Biochemist: The target is small ribosomal subunit protein bS20 from Lacticaseibacillus paracasei.

Target sequence: MPQIKSAIKRVKTQEAARVRNIAQMNAMRTAVKKFKTATEQNADNSQDLYKAAARAIDMANSKGLIKKNKAGRDKSRLSALLNK

Starting nanobody: QVQLVETGGGLVQPGGSLRLSCTASGFTVYDHTMNWVRQAPGKGLEWLSGIEKGTNLAYYADSVKGRFTISRDNAKNTLYLQMNSLQPDDTAVYFCARFSDDGKSSAGEYWGQGTQVTVSS

A model of the two together, with the target as the first chain:
Amino acid sequence: MPQIKSAIKRVKTQEAARVRNIAQMNAMRTAVKKFKTATEQNADNSQDLYKAAARAIDMANSKGLIKKNKAGRDKSRLSALLNK
Amino acid sequence: QVQLVETGGGLVQPGGSLRLSCTASGFTVYDHTMNWVRQAPGKGLEWLSGIEKGTNLAYYADSVKGRFTISRDNAKNTLYLQMNSLQPDDTAVYFCARFSDDGKSSAGEYWGQGTQVTVSS
């Protein structure tokens, strides 16, 4: 009996966690895209947008959503865009 | 105490539109990232959209991009979801949610009770 209730609770907890992770990944993707668009337009706020994208990448890595090597590589690619 | 109350659900024909509202109490909506999530009959939770705290930066699941728009009215402390071009597959209970600010799950996560949207001929 307690196992049945725990299994139901665990399923809902896993679904909520999955939804939170999807939300985080979409937030990161949006921040990266906004930065890339700003660099293509030479916008004055490109450096601030880089910082926001880098923080979003680091957050995703800290949650285990992307690996350390990918986070480092993605940040290097973004910082290269600042160095015209 | 934190409450989220969804309203605006109902029956609509395919191709129709609805605007959902989520009125918050106990906190300021602008100060927290807010999300819409739905659950279709017999299915799990599906994240739809989020709007980032302190900004107007919005993001969307691919399944609703271009059809749904998230927004908020800070004076009314209310989150909105404008849903256009609704199809039967959009039939679900729709929830607004505040996830924890640091992404860790247990403390600081709040959900409304949901509002039913039914898209049918």
């Amino acid at each position: 009996m307690p196992q049945i209730k725990s299994a139901i609770k665990r399923v809902k907890t896993q679904e909520a966690a999955r939804v939170r992770n999807i939300a985080q990944m979409n937030a990161m993707r949006t921040a990266v895209k906004k930065f890339k668009t700003a660099t293509e337009q030479n916008a004055d706020n490109s450096q601030d947008l880089y910082k926001a994208a880098a923080r979003a990448i680091d957050m995703a890595n800290s949650k285990g959503l992307i690996k350390k090597n990918k986070a480092g590589r993605d940040k290097s690619r973004l910082s290269a865009l600042l160095n015209k | 105490q934190v409450q989220l109350v969804e309203t605006g659900g109902g029956l609509v024909q395919p191709g129709g539109s609805l605007r959902l509202s989520c009125t918050a109490s106990g906190f300021t909506v602008y100060d927290h990232t807010m999300n819409w999530v739905r659950q279709a009959p017999g299915k799990g939770l599906e994240w739809l959209s989020g709007i980032e705290k302190g900004t107007n930066l919005a993001y969307y699941a691919d399944s609703v991009k271009g059809r749904f728009t998230i927004s908020r009215d800070n004076a009314k402390n209310t989150l909105y979801l404008q849903m256009n071009s609704l199809q039967p597959d959009d039939t679900a209970v729709y929830f607004c949610a505040r996830f924890s600010d640091d992404g860790k799950s247990s403390a600081g996560e709040y959900w409304g009770q949901g509002t039913q949207v039914t898209v049918s001929s």

Structural biologist: All structures and binding outcomes here are computed predictions, not measurements.

Biochemist: Numbering sequentially along each chain, the first candidate is L57G+F99Q+D102Y. Binder L57 rests against target T30, F99 covers target V19, R20 and A23, and D102 grazes target M59 and K63. What happens?

Structural biologist: Predicted binding is greatly reduced, and no reliable pose emerges. Stripping two hydrophobic side chains from the interface may be responsible. The starting design remains the current lead.

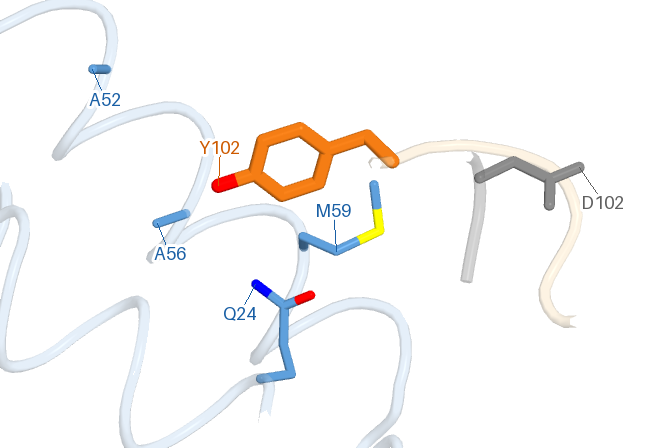
D102Y, with the old side chain gray, the new one orange, and target Q24, A52, A56 and M59 blue. Each close-up shows one of several predicted models, with close polar atoms joined by dashes; the text counts only contacts that most of the models share.

Biochemist: What about L57S+F99Q+G103W? Binder G103 lightly brushes target R20 and K63.

Structural biologist: It is predicted to bind worse, with some doubt, and is set aside. In a shifted pose, S57 hydrogen-bonds to target K34 and W103 meets target S62 and K63. Q99 only skims the surface, so those gains may not repay losing the phenylalanine.

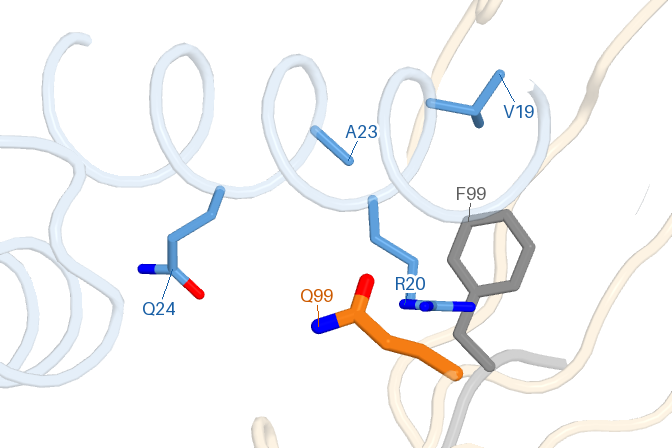
F99Q beside target V19, R20, A23 and Q24.

Biochemist: And D31S+G108N+E109D? Of these, only E109 has a steady contact, a salt bridge to target R20.

Structural biologist: This is expected to be a far weaker binder, with no dependable pose. The shorter aspartate might struggle to reach R20, although that mutation is not isolated.

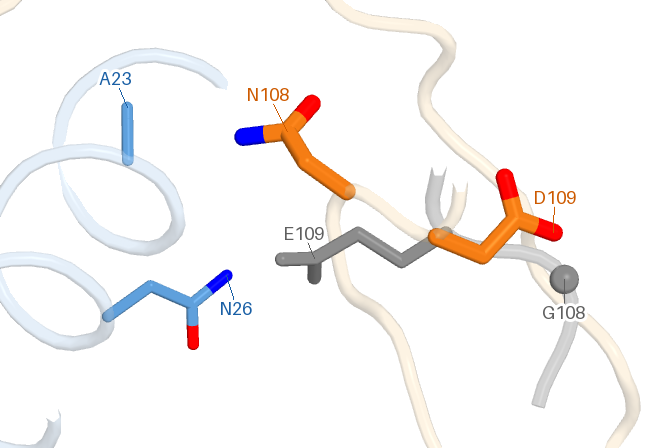
G108N+E109D near target A23 and N26, with the old binder overlaid on the new pose.

Biochemist: How does Y59I+F99Q+G103W fare? Binder Y59 lies across target N26, A27 and T30.

Structural biologist: It is predicted to bind much worse and cannot be placed confidently. Removing aromatic rings at both 59 and 99 plausibly leaves too little support along the target helix.

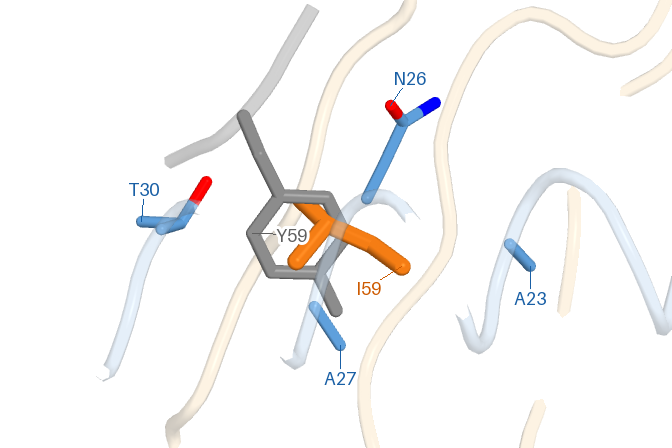
Y59I beside target A23, N26, A27 and T30.

Biochemist: S105D+S106D+G108K adds charges to CDR3. S105 grazes target R20, while the other two lack steady partners.

Structural biologist: Predicted binding is essentially unchanged, so the current lead stays. D106 forms a salt bridge with target R20, while D105 and K108 make no lasting contact. Since binder E109 already pairs with that arginine, another acid may add little.

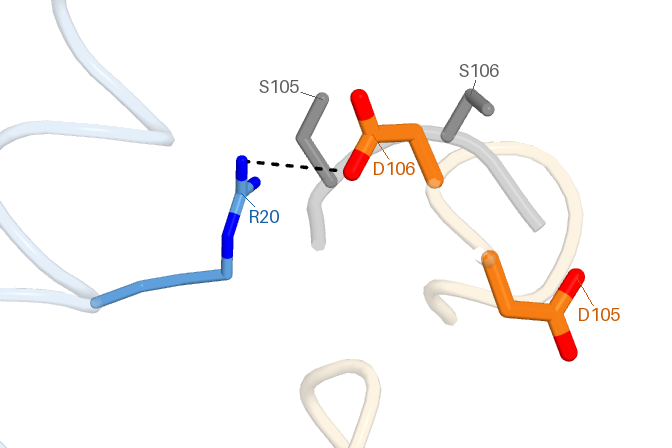
S105D+S106D near target R20, with the old binder overlaid on the new pose.

Biochemist: What does L57F do alone? That CDR2 leucine touches target T30.

Structural biologist: It is predicted to boost binding, and this becomes the current lead. F57 keeps target T30 and adds A31 and K34. The broader ring probably covers more of the helix, including the hydrocarbon portion of the lysine.

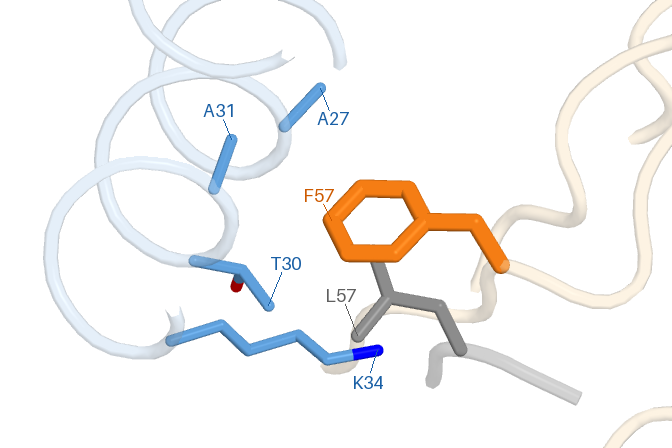
L57F beside target A27, T30, A31 and K34.

Biochemist: From there, F57V+Y59N+G103D replaces both CDR2 rings around target T30, plus the glycine near target K63.

Structural biologist: Predicted binding is reduced. The pose moves, V57 retains only target K34, N59 retains only target T30, and D103 meets target K63. The smaller CDR2 side chains seem to cover the helix less effectively.

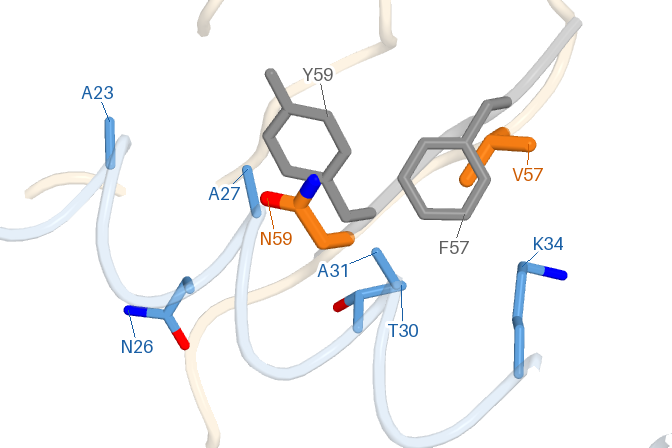
F57V+Y59N beside target N26, A27, T30, A31 and K34.

Biochemist: And Y59F+S105E+S106E? Y59 spans target N26, A27 and T30, and both serines skim target R20.

Structural biologist: It is predicted to bind about equally well and is not carried forward. F59 preserves the tyrosine's contacts, while neither glutamate finds a steady partner. That suggests the ring matters more than its hydroxyl.

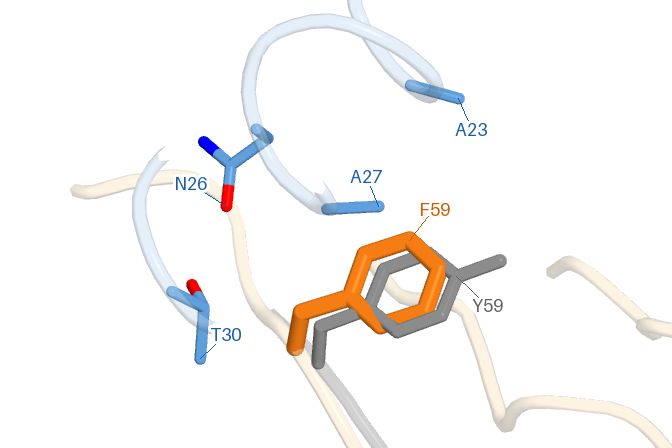
Y59F beside target A23, N26, A27 and T30.

Biochemist: What about E52M+K53G+D102S? The two CDR2 residues have no stable contacts, and D102 brushes target K63.

Structural biologist: This is expected to be a stronger binder and becomes the current lead. The pose shifts, M52 leans against target R55, and the G53 backbone hydrogen-bonds to that arginine. S102 has no steady partner, while binder Y60 gains a backbone hydrogen bond to target N26. Closer engagement around CDR2 may explain the gain, but no single mutation can take credit.

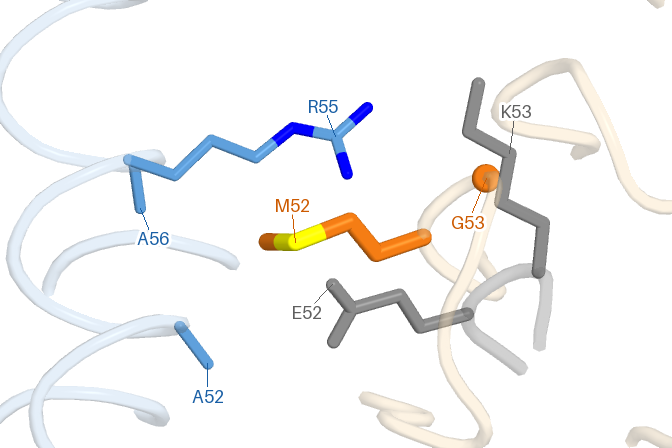
E52M+K53G beside target A52, R55 and A56.

Biochemist: How does S105D fare alone, given the serine's faint contact with target R20?

Structural biologist: Predicted binding stays about level, so serine is retained. D105 makes no persistent contact, probably sitting too far out for its charge to help.

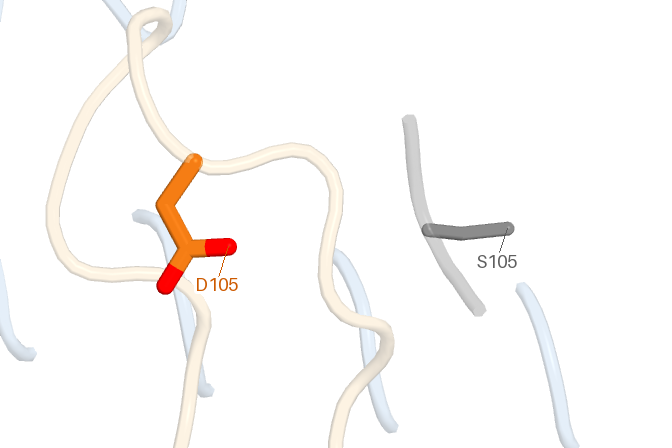
S105D, with the old binder overlaid on the new pose.

Biochemist: G53K restores the lysine where the binder's backbone bonds to target R55. What follows?

Structural biologist: Predicted binding is little changed, and the current lead keeps G53. K53 preserves the backbone bond and lies against target R55 despite their like charges, while binder M52 loses that contact. Glycine itself therefore seems unnecessary for the earlier gain.

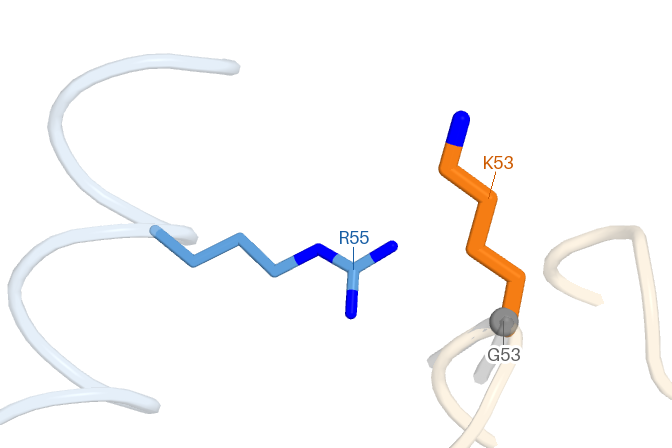
G53K beside target R55.

Biochemist: And Y59M, replacing the ring over target N26, A27 and T30?

Structural biologist: That is predicted to diminish binding sharply. Methionine keeps target A27 and T30 but loses N26. Binder Y60 also loses its bond to target N26, and F57 slips off target T30. Since phenylalanine is tolerated at 59, a flat, rigid ring probably seats this region in a way a flexible chain cannot.

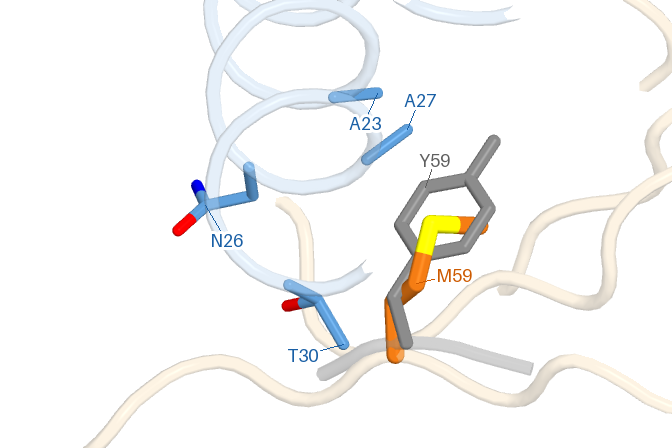
Y59M beside target A23, N26, A27 and T30.

Biochemist: What of M52Y+T55E+K104V? Binder M52 rests on target R55, T55 grazes that same arginine, and K104 skims target R20.

Structural biologist: It is expected to be a weaker binder. Y52 reaches target A27, R55 and A56, E55 forms a salt bridge with target R55, and V104 has no steady partner. Those additions don't explain the decline, though losing the bond between binder Y60 and target N26 might contribute.

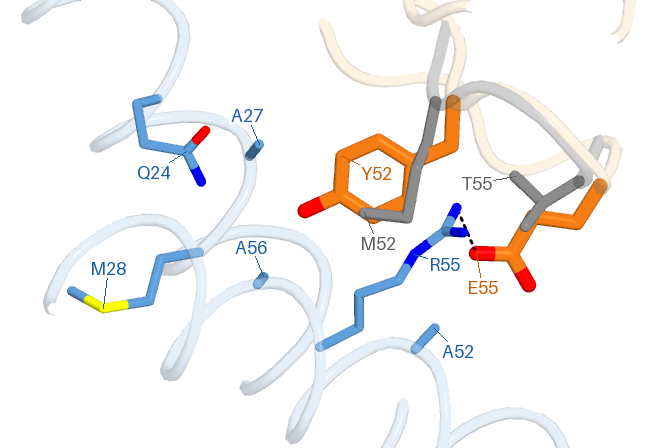
M52Y+T55E beside target A27, A52, R55 and A56.

Biochemist: F99D puts an acid in place of the CDR3 ring touching target V19 and R20.

Structural biologist: The candidate is predicted to bind worse. D99 pairs with target K63 in a shifted pose, and binder L45 loses its backbone bond to target E15. A salt bridge apparently cannot replace the ring's nonpolar contact, consistent with the candidates containing F99Q.

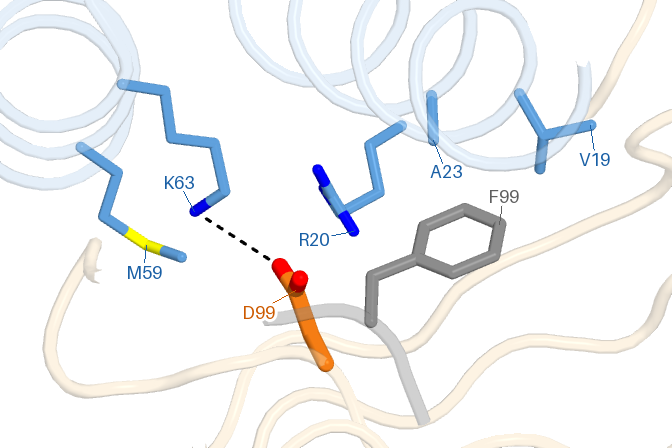
F99D beside target V19, R20, A23, M59 and K63.

Biochemist: How about T33D+T55S+A58T? T33 in CDR1 has no steady partner, T55 brushes target R55, and A58 makes a backbone bond to target K34.

Structural biologist: Predicted binding is improved, making this the current lead. D33 forms a salt bridge with target R55, although G53 loses its bond there. S55 makes no lasting contact, and T58 keeps the backbone bond. Binder F57 also extends to target L49 and A52, and W111 meets target V19. The charge pair and wider hydrophobic coverage plausibly help, but the mutations' contributions cannot be separated.

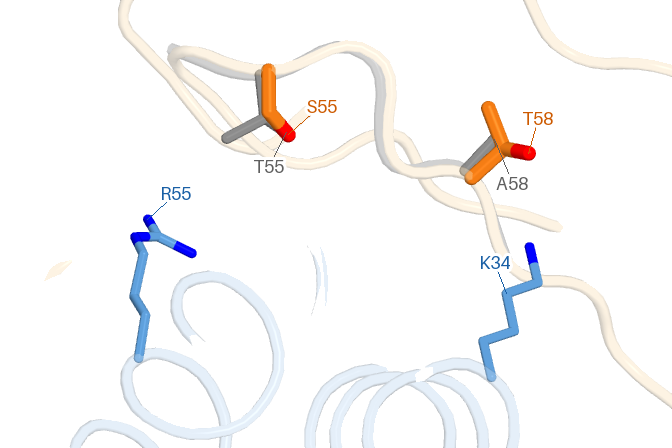
T55S+A58T beside target K34 and R55.

Biochemist: And M52V+F57Y+S102V? Binder M52 now touches target A52, F57 spans target T30, A31, K34, L49 and A52, and S102 grazes target M59 and K63.

Structural biologist: Predicted binding is severely reduced. The pose shifts, V52 loses contact, and Y57 keeps only target L49 and A52. V102 settles against target M59 and K63, but the salt bridges to target R20 and R55 disappear. The added hydroxyl or the shorter side chain at 52 may unseat CDR2.

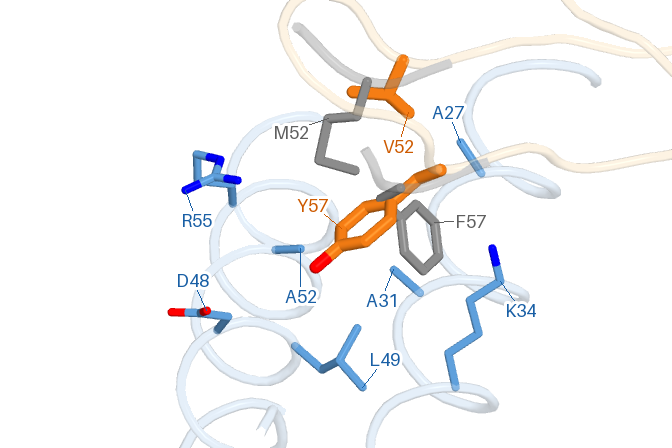
M52V+F57Y beside target A31, K34, L49, A52 and R55.

Biochemist: What does S105Q do, where serine just reaches target R20?

Structural biologist: It is expected to bind much the same, so the current lead stays. Like the acids tried there, glutamine finds no steady partner, suggesting a peripheral position.

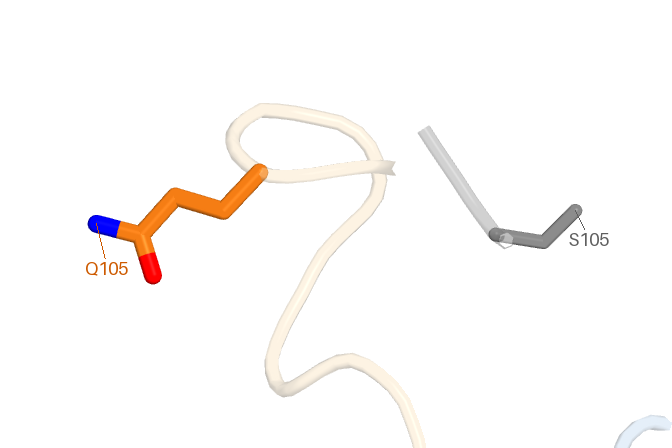
S105Q, with the old binder overlaid on the new pose.

Biochemist: Which design comes out best overall?

Structural biologist: The one carrying T33D+E52M+K53G+T55S+L57F+A58T+D102S. It is predicted to bind far better than the starting nanobody, with a confidently modelled interface.

Its sequence: QVQLVETGGGLVQPGGSLRLSCTASGFTVYDHDMNWVRQAPGKGLEWLSGIMGGSNFTYYADSVKGRFTISRDNAKNTLYLQMNSLQPDDTAVYFCARFSDSGKSSAGEYWGQGTQVTVSS

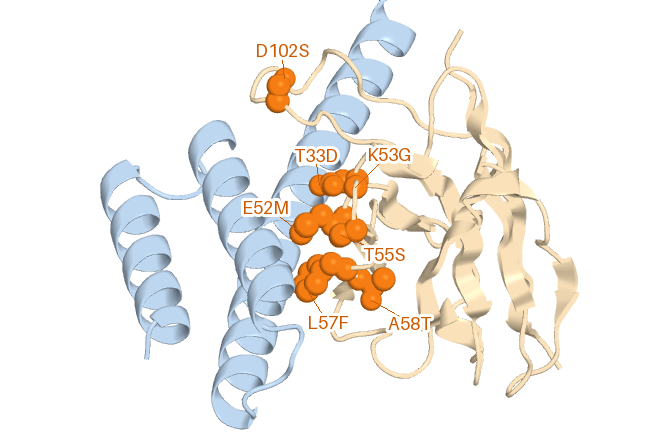
The final complex, with the target pale blue, the binder pale orange and the changed side chains as orange spheres.

Biochemist: So what does this target want from a binder?

Structural biologist: The predictions favor aromatic rings along the target's helical face from V19 to K34: phenylalanine at binder positions 57 and 99, and tyrosine or phenylalanine at 59. Framework W47 and W111 add to that coverage, though neither is varied. Backbone bonds from binder L45, T58 and Y60 accompany them.

The favored design also pairs binder D33 with target R55 and E109 with target R20, and places methionine at 52 against target A52, although these choices are never tested singly.

The predictions argue against trading the rings for small, polar or flexible side chains, and for caution with tyrosine at 52 or 57. Extra acids at binder 105 and 106 offer no evident benefit, and a new salt bridge is no guarantee of better predicted binding when existing contacts are lost.